Target, phosphatase NudJ from Alteromonadales: MQERYRPNVTVAAVVHYKGRFLLVEERIDQQIVFNQPAGHIEANESVEQACSRELYEETGIRAQADSLICIYQFQANNNASYLRFTFAIELEALSPIRPQDPQIISAQWLTYDEIKQQQSTHRSPLVMQSIDDYLANKQHDLSILNHDFL

Starting nanobody, numbered sequentially along the chain: QVQLVESGGGLVQTGDSLRLSCAASGRPISSFGMGWFRQAPGKERELVAAIDFDGEETYYADFAKGRFTISRDNAKNMLYLRMSSLKPEDTAVYYCAADTSLIPPLSEEDVNYWGQGTQVTVSS

Folding the sequences together gives this model.
């Protein structure tokens, strides 16, 4: 009997402040990679709640999504499949970065050019793609997301 | 991935002025909140002054107010501390500090990168 296709369902946040984007530096399989604050959804939480939870766990920042940039479907190099809900968060004020997750080496505010220059360190092509989509104003109202039936 | 190197320390007399410099390499300091900390013999490292990524916000420890001025030159990738009216109790190793949060680093926990320090000694 063949099992059903079961992609990883994740959330990510493109966090922006005055021309800078927030990325996290993390160690995965002894390699250092950069990504948006991101992670798997958990049972009994909405994707919006997962976004805020992952942002806090990985950076210490408390904020909620402003809009949905895109739901990306992609296959990673190891044949893992992902469905990534990528949100935009526009901060009005800064707070200290305090990662709660010990796997996070740092969280850093980077300009677009800095991110592009380090593109070979990105966890996936979606790191750059989601920023480009944000800058192109590809954003959707969160009302498309309904969690009433959780 | 950022390296910080302090300079400008030395032996001076009470009442003198000194200017400390911190040269950064690896990444632009415009991506960091920056600060100066100091550690006297037998004491904990303490904040002296801090400044946000673009220089709009500054903070000074009480002992530094009116005597010390923090500044940054993002184009030259430099952080400065001008110290005037120096006293023997200002004797310490002074450290340049960088913080990825863009805001002034107010405590050691906020600092991601440290310099090796420069000695300032103020004689009576």
């Amino acid at each position: 009997m063949q099992e059903r296709y079961r992609p990883n369902v994740t959330v990510a946040a493109v966090v922006h402040y005055k021309g800078r984007f927030l990325l996290v530096e993390e160690r995965i399989d002894q390699q250092i990679v950069f990504n948006q604050p991101a992670g798997h959804i958990e049972a009994n939480e909405s994707v919006e709640q997962a976004c805020s939870r992952e942002l806090y766990e990985e950076t210490g920042i408390r904020a909620q999504a402003d809009s949905l940039i895109c739901i990306y479907q992609f296959q990673a190099n190891n044949n893992a499949s992902y469905l990534r809900f990528t949100f935009a968060i526009e901060l009005e004020a800064l707070s200290p970065i305090r990662p709660q997750d010990p796997q996070i080496i740092s969280a850093q505010w980077l300009t677009y050019d800095e991110i592009k220059q380090q593109q070979s360190t990105h966890r996936s092509p979606l790191v750059m793609q989601s920023i480009d989509d944000y800058l192109a104003n590809k954003q959707h109202d969160l009302s498309i997301l309904n969690h009433d039936f959780l | 991935q950022v390296q910080l190197v302090e300079s400008g320390g030395g032996l001076v007399q009470t009442g003198d002025s000194l200017r400390l410099s911190c040269a950064a390499s690896g990444r632009p300091i415009s991506s960091f909140g920056m600060g100066w900390f100091r550690q006297a013999p037998g004491k904990e490292r303490e904040l002296v002054a801090a400044i946000d990524f673009d220089g709009e916000e500054t903070y000074y420890a009480d002992f530094a107010k009116g005597r010390f001025t923090i500044s940054r030159d993002n184009a030259k990738n430099m952080l400065y501390l001008r110290m005037s009216s120096l006293k023997p109790e200002d004797t310490a190793v002074y450290y340049c500090a960088a913080d990825t949060s863009l805001i002034p680093p107010l405590s050691e926990e906020d600092v991601n990168y440290w310099g090796q320090g420069t000695q300032v000694t103020v004689s009576s």

All structures and binding outcomes described here were computed, not measured.

## Mutant 1: R27L

Arg27, in the binder's CDR1, hydrogen-bonded to the target's Gln108 and formed a salt bridge with its helical Glu114. The predicted verdict on R27L was that binding worsened. The mutant could not be placed reliably on the target, probably because leucine can supply neither polar interaction. The starting design remained the baseline.

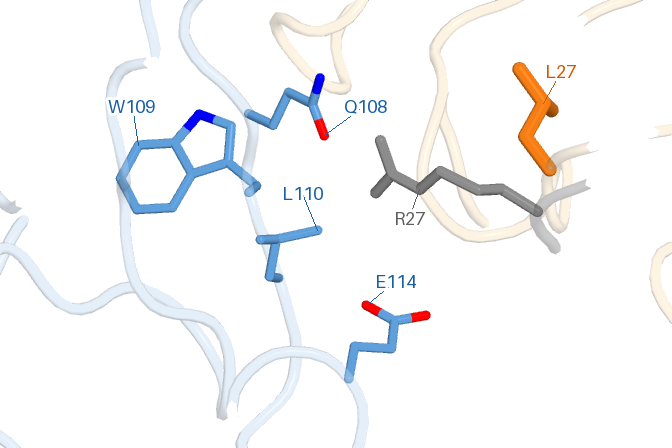
R27L near the target's Gln108 and Glu114, with the old side chain in gray, the new one in orange and target residues in blue. Each close-up shows one of several predicted models, with close polar atoms joined by dashes; a bond that most other predictions lack is treated as absent in the text.

## Mutant 2: L106T and S107K

Neither Leu106 nor Ser107, both in CDR3, touched the target consistently. With L106T and S107K applied, predicted binding was enhanced, and the pair entered the baseline. Thr106 stayed out of contact, Lys107 sat near the like-charged target Arg98, and binder Leu102 came away from target Arg20. These contacts did not explain the gain, and neither substitution was tested alone.

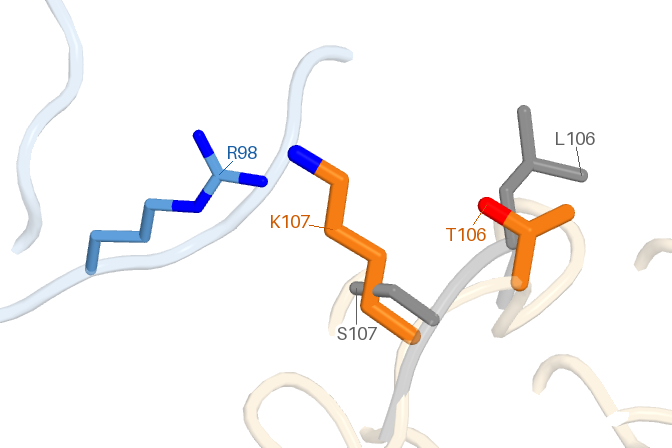
L106T and S107K with the target's Arg98.

## Mutant 3: T100D

Thr100 in CDR3 hydrogen-bonded to the backbone of target Ala107 and packed against Gln108. The sequence containing T100D was predicted to bind more tightly and became the baseline. Asp100 only grazed target Ile97, Ser106, Ala107 and Trp109. Elsewhere in the binder, Arg27 traded its hydrogen bond to Gln108 for packing, Ser31 lost its bond to Glu114, and Lys107 moved away from Arg98. Less repulsion may have helped, but Asp100's own contacts offered no explanation.

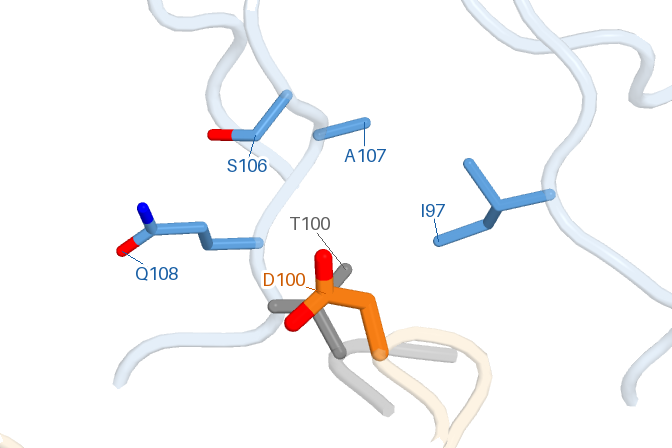
T100D beside the target's Ile97, Ser106, Ala107 and Gln108.

## Mutant 4: D110A

Asp110 in CDR3 formed a salt bridge with target Arg98. In short, D110A likely meant worse binding, and it was dropped. Ala110 made no lasting contact. The neighboring Glu109 also lost its salt bridge to Arg98, and binder Ile103 slipped off target Ser95, suggesting that the charge pairing helped seat this whole stretch of CDR3.

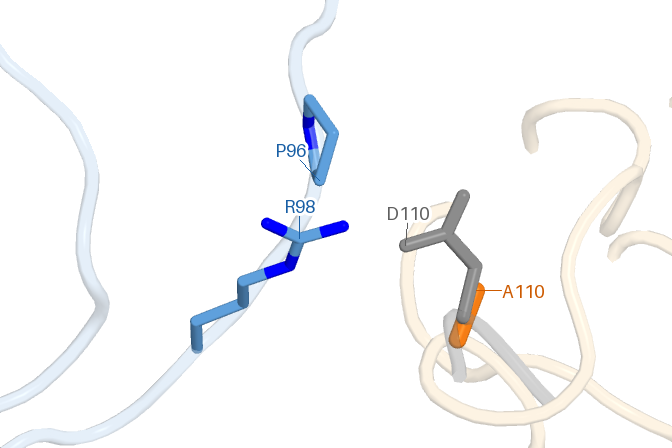
D110A with the target's Pro96 and Arg98.

## Mutant 5: S31V

Ser31 in CDR1 lay in light contact with target Arg20, Trp109 and Glu114. With S31V, computed binding went sharply downward, so serine stayed. No dependable binding pose emerged. A branched, nonpolar side chain may have been a poor fit beside the charged Arg20 and Glu114.

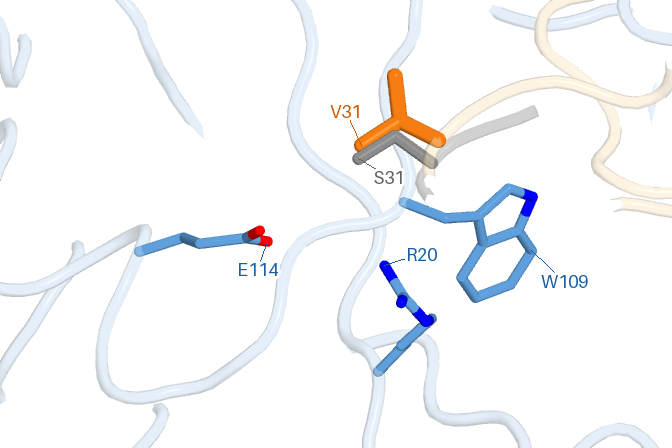
S31V among the target's Arg20, Trp109 and Glu114.

## Mutant 6: S101D

Ser101 in CDR3 rested against Pro96 and Ile97 in a target loop. The modelled verdict on S101D was that binding worsened greatly, and the baseline stood. Asp101 packed on Ile97 and hydrogen-bonded to its backbone, while CDR1 gained contacts with Gln108 and Glu114. However, the Pro96 contact disappeared, as did those from binder Ile103 to Ser95 and Glu109 to Arg98. Placing a carboxylate against nonpolar residues may have cost more than the new bonds returned.

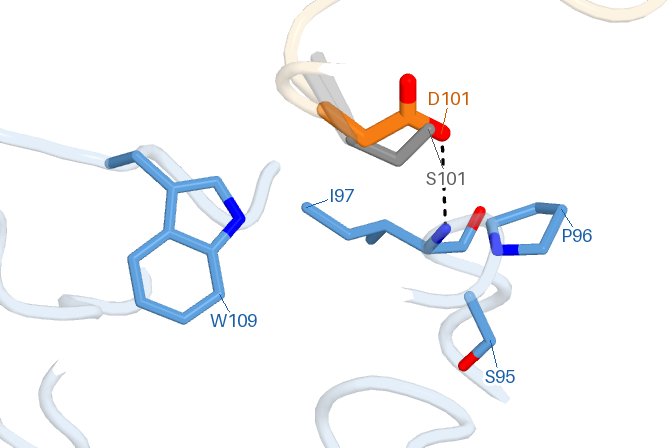
S101D against the target's Ser95, Pro96, Ile97 and Trp109.

## Mutant 7: S101W

The same serine, lying on target Pro96 and Ile97, was changed to tryptophan. With S101W applied, binding was presumably maintained at about the same level, and serine was kept. Trp101 reached target Leu22, Ile61, Arg98, Pro99 and Trp109 and hydrogen-bonded to the Ser95 backbone. Binder Ser31, Phe53 and Asp99 gained contacts with Glu114, Lys18 and Arg98, respectively. Yet Ile103 again left Ser95 and Glu109 left Arg98, so the ring seemed to exchange one fit for another.

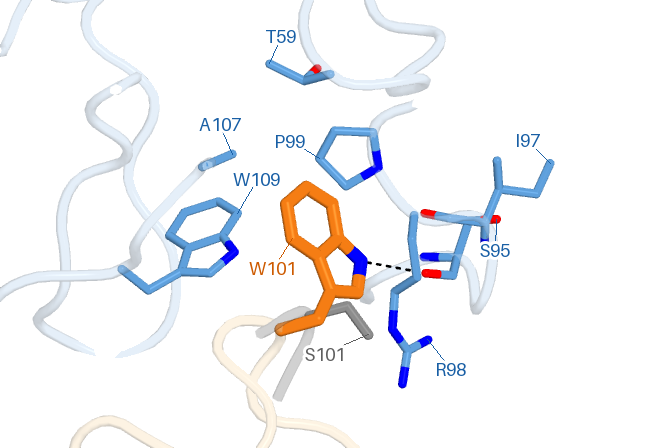
S101W with the target's Ser95, Ile97, Arg98, Pro99 and Trp109.

## Mutant 8: S31A and I103F

Binder Ser31 skimmed target Arg20, Trp109 and Glu114, while Ile103 in CDR3 lay along Leu94, Ser95 and Pro96. The sequence containing S31A and I103F was predicted to bind far more loosely and was discarded. Its position on the target was uncertain. The missing hydroxyl, the bulkier ring or both could have been responsible.

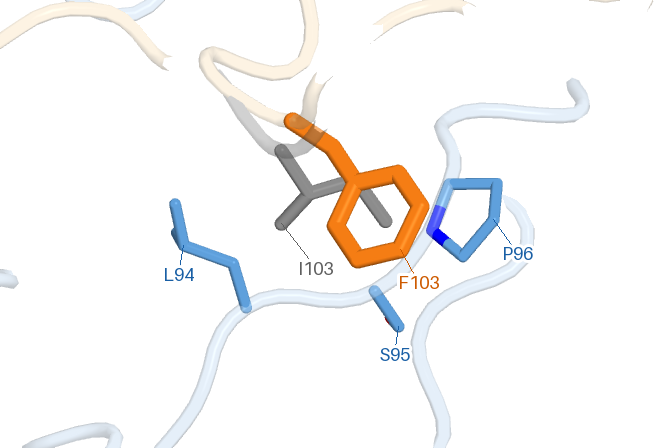
I103F beside the target's Leu94, Ser95 and Pro96.

## Mutant 9: N112H

Asn112, late in CDR3, had no consistent contact with the target. The short version for N112H was that binding was likely better, and it joined the baseline. His112 packed against target Ile97 and hydrogen-bonded to its backbone. Binder Asp110 also settled onto Pro96, although Lys107 again approached Arg98. The imidazole probably suited this loop by offering both a flat surface and a hydrogen-bonding nitrogen.

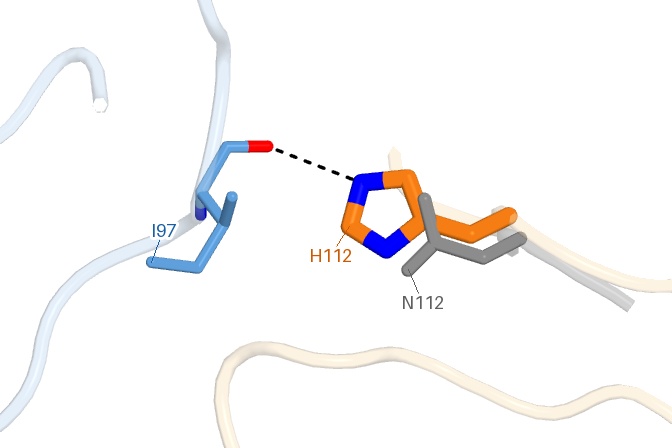
N112H next to the target's Ile97.

## Mutant 10: D100V

Binder Asp100 made only glancing contact with target Ile97, Ser106, Ala107 and Trp109. Predicted binding fell steeply with D100V, which was not kept. Val100 packed on Ile97 and Ala107, and binder Arg27 and Ser31 regained their hydrogen bonds. But His112 lost its hold on Ile97, and Asp110 left Pro96. Valine may have displaced more useful contacts than it made.

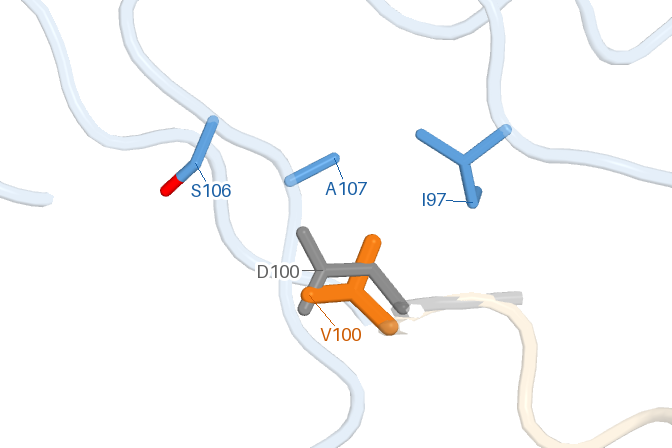
D100V with the target's Ile97, Ser106 and Ala107.

## Mutant 11: F53S and L102I

Phe53 in CDR2 leaned on target Arg20, and Leu102 in CDR3 packed against Leu94 and Trp109. The computed verdict on F53S with L102I was worse binding, leaving the baseline unchanged. Ile102 kept leucine's partners, whereas Ser53 hardly reached Arg20. Losing an aromatic ring against arginine was a plausible cause, though the substitutions were not separated.

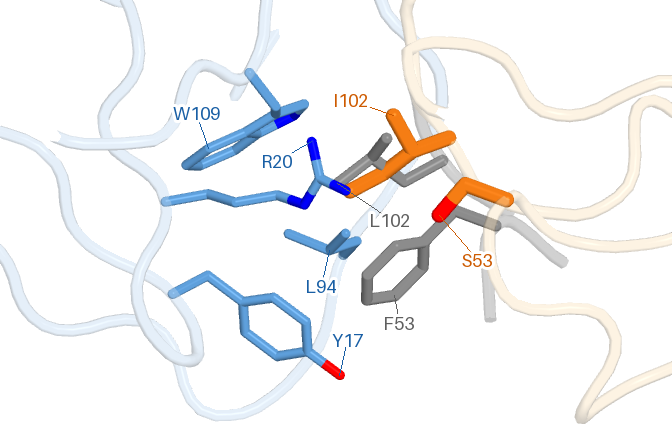
F53S and L102I near the target's Tyr17, Arg20, Leu94 and Trp109.

## Mutant 12: D99N

Asp99 in CDR3 made no persistent contact with the target. With D99N applied, binding was presumably enhanced, and this mutant became the baseline. Asn99 also stayed clear of the target, but binder Arg27 recovered its hydrogen bond to Gln108, and Lys107 no longer sat near Arg98. The effect was probably indirect, perhaps through the shape of CDR3.

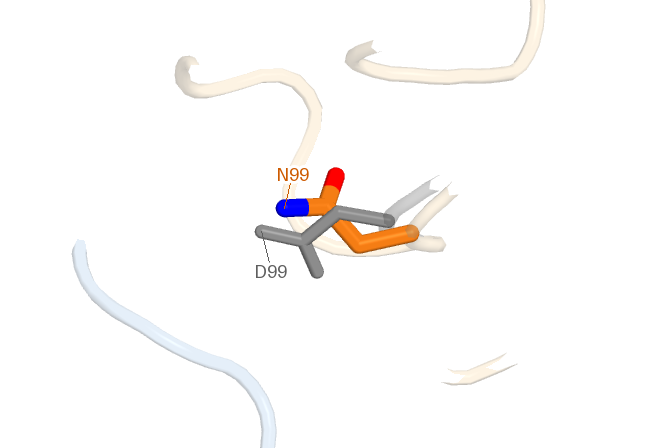
D99N, with no target residue close enough to be drawn.

## Mutant 13: D100T

Binder Asp100 now brushed target Ile97 and the strand from Ser106 to Trp109. The sequence containing D100T, a return to the starting residue, was predicted to bind much more loosely and was set aside. Thr100 restored the hydrogen bond to the Ala107 backbone and the packing on Gln108. Meanwhile, binder Arg27 stopped packing on Gln108 and Lys107 returned toward Arg98. As in mutant 3, threonine's closer contact did not translate into better predicted binding.

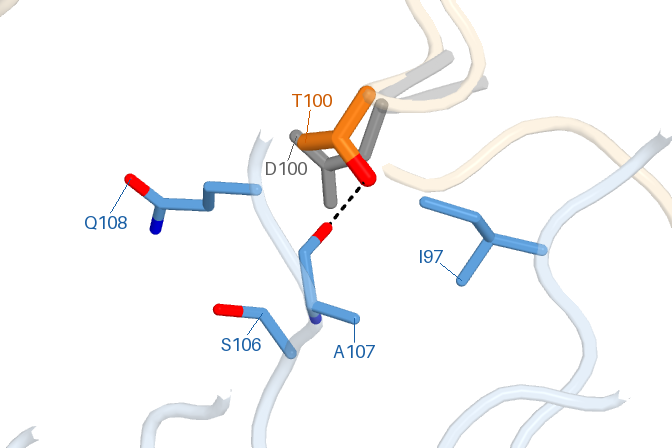
D100T beside the target's Ile97, Ser106, Ala107 and Gln108.

## Mutant 14: D100S

The same aspartate, lightly touching target Ile97 and that strand, was changed to serine. Put briefly, D100S likely meant much worse binding, so aspartate remained. Ser100 hydrogen-bonded to the Ala107 backbone, and contacts elsewhere were unchanged. Since valine, threonine and serine all fell short, the carboxylate itself probably mattered, through electrostatics or loop shape, though no direct contact showed how.

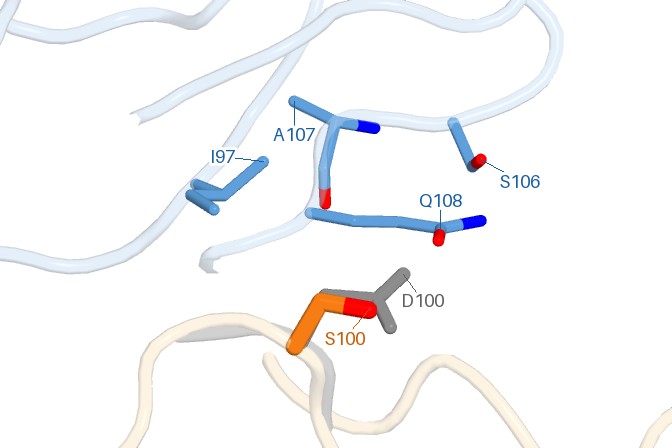
D100S with the target's Ile97, Ser106, Ala107 and Gln108.

## Mutant 15: L102F

Binder Leu102 sat against the hydrophobic target residues Leu94 and Trp109. For L102F, the direction of modelled binding was strongly downward, and leucine was retained. Phe102 kept these partners and added Arg20. However, binder Phe53 and the Ser30 backbone both lost Arg20, and Arg27 lost its hydrogen bond to Gln108. The larger ring apparently crowded the other loops away from their partners.

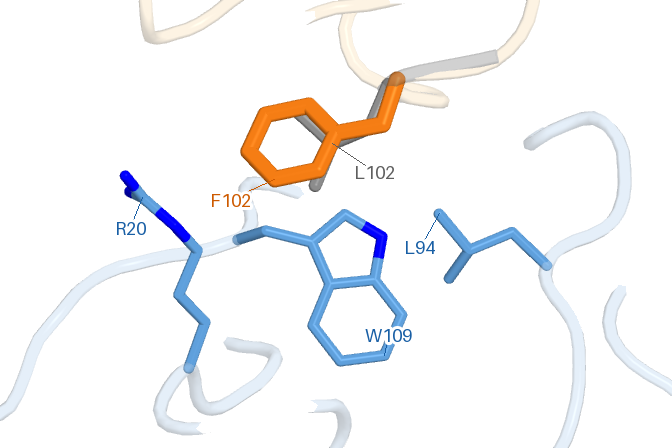
L102F among the target's Arg20, Leu94 and Trp109.

## Mutant 16: H112W

Binder His112 packed on target Ile97 and hydrogen-bonded to its backbone. The predicted verdict on H112W was that binding worsened markedly, so histidine stayed. Trp112 packed on Ile97 and Pro99, and binder Leu102 regained Arg20, but the backbone hydrogen bond was gone. Asparagine had lacked that bond too, suggesting that histidine's reach and geometry counted for more than ring area.

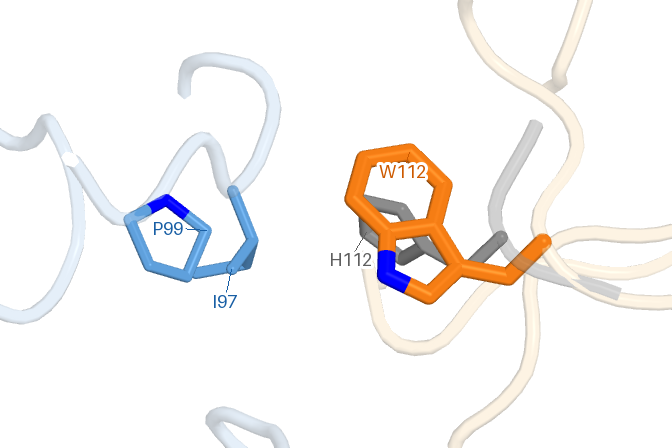
H112W against the target's Ile97 and Pro99.

## Mutant 17: S101T

In this baseline, binder Ser101 packed on target Pro96 and Ile97 and also hydrogen-bonded to the Ile97 backbone. With S101T applied, binding was presumably much reduced, and the mutant was dropped. Thr101 kept only the packing on Ile97, and binder His112 lost its backbone hydrogen bond as well. New contacts from binder Ser31, Asp100 and Leu102 to Glu114, Gln108 and Arg20 did not compensate. The added methyl group may have disturbed the close approach to the target backbone.

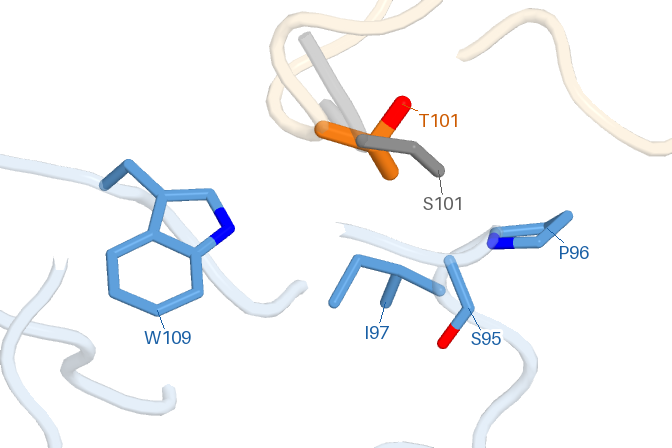
S101T with the target's Ser95, Pro96, Ile97 and Trp109.

## Mutant 18: S101I

Binder Ser101, with the same hold on target Pro96 and Ile97, was changed to isoleucine. The sequence containing S101I was predicted to bind far more loosely and was not adopted. It gave no trustworthy pose. Because the larger tryptophan had been tolerated in an earlier baseline, branching next to the backbone, shared with threonine, seemed a likelier cause than size alone.

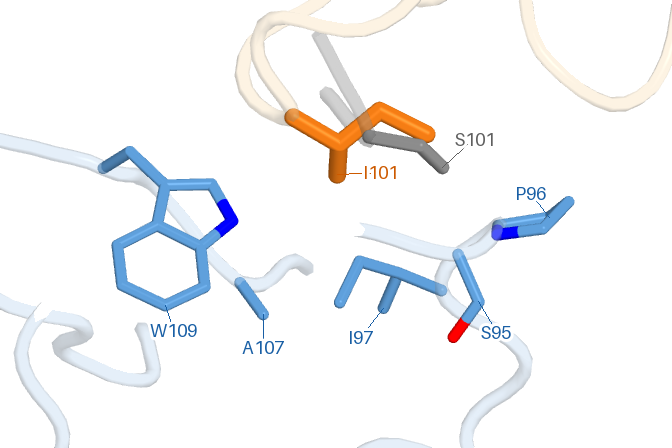
S101I near the target's Ser95, Pro96, Ile97, Ala107 and Trp109.

## The resulting design

The best design was mutant 12, carrying D99N, T100D, L106T, S107K and N112H. It was predicted to bind far better than the starting nanobody, with a confidently modelled interface.

Final sequence: QVQLVESGGGLVQTGDSLRLSCAASGRPISSFGMGWFRQAPGKERELVAAIDFDGEETYYADFAKGRFTISRDNAKNMLYLRMSSLKPEDTAVYYCAANDSLIPPTKEEDVHYWGQGTQVTVSS

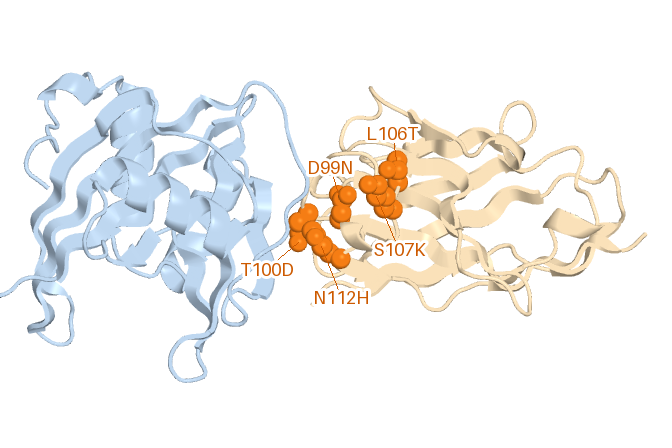
The final complex, with the target in pale blue, the binder in pale orange and side chains that differ from the start as orange spheres.

## What the target wants

The predictions favored a CDR3 fitted closely to the target loop from Leu94 to Arg98. Binder Ser101 and His112 hydrogen-bonded to the Ile97 backbone, aliphatic Leu102 and Ile103 covered Leu94, Pro96 and Trp109, and acidic Glu109 and Asp110 paired with Arg98. From the other binder loops, Arg27 engaged Gln108, while the Ser30 backbone and aromatic Phe53 met Arg20. They also favored serine at binder position 31, aspartate at 100 and asparagine over aspartate at 99, although none showed a firm contact in the final model. Thr106 and Lys107 were supported only as a pair.

The predictions argued against removing the charge at binder position 27, 100 or 110, placing valine at 31, using aspartate, threonine or isoleucine at 101, and putting larger rings at 102 or 112. Added contact alone was a poor guide: the models generally favored preserving the Ile97 backbone bonds and Arg98 salt bridges over gaining more packing.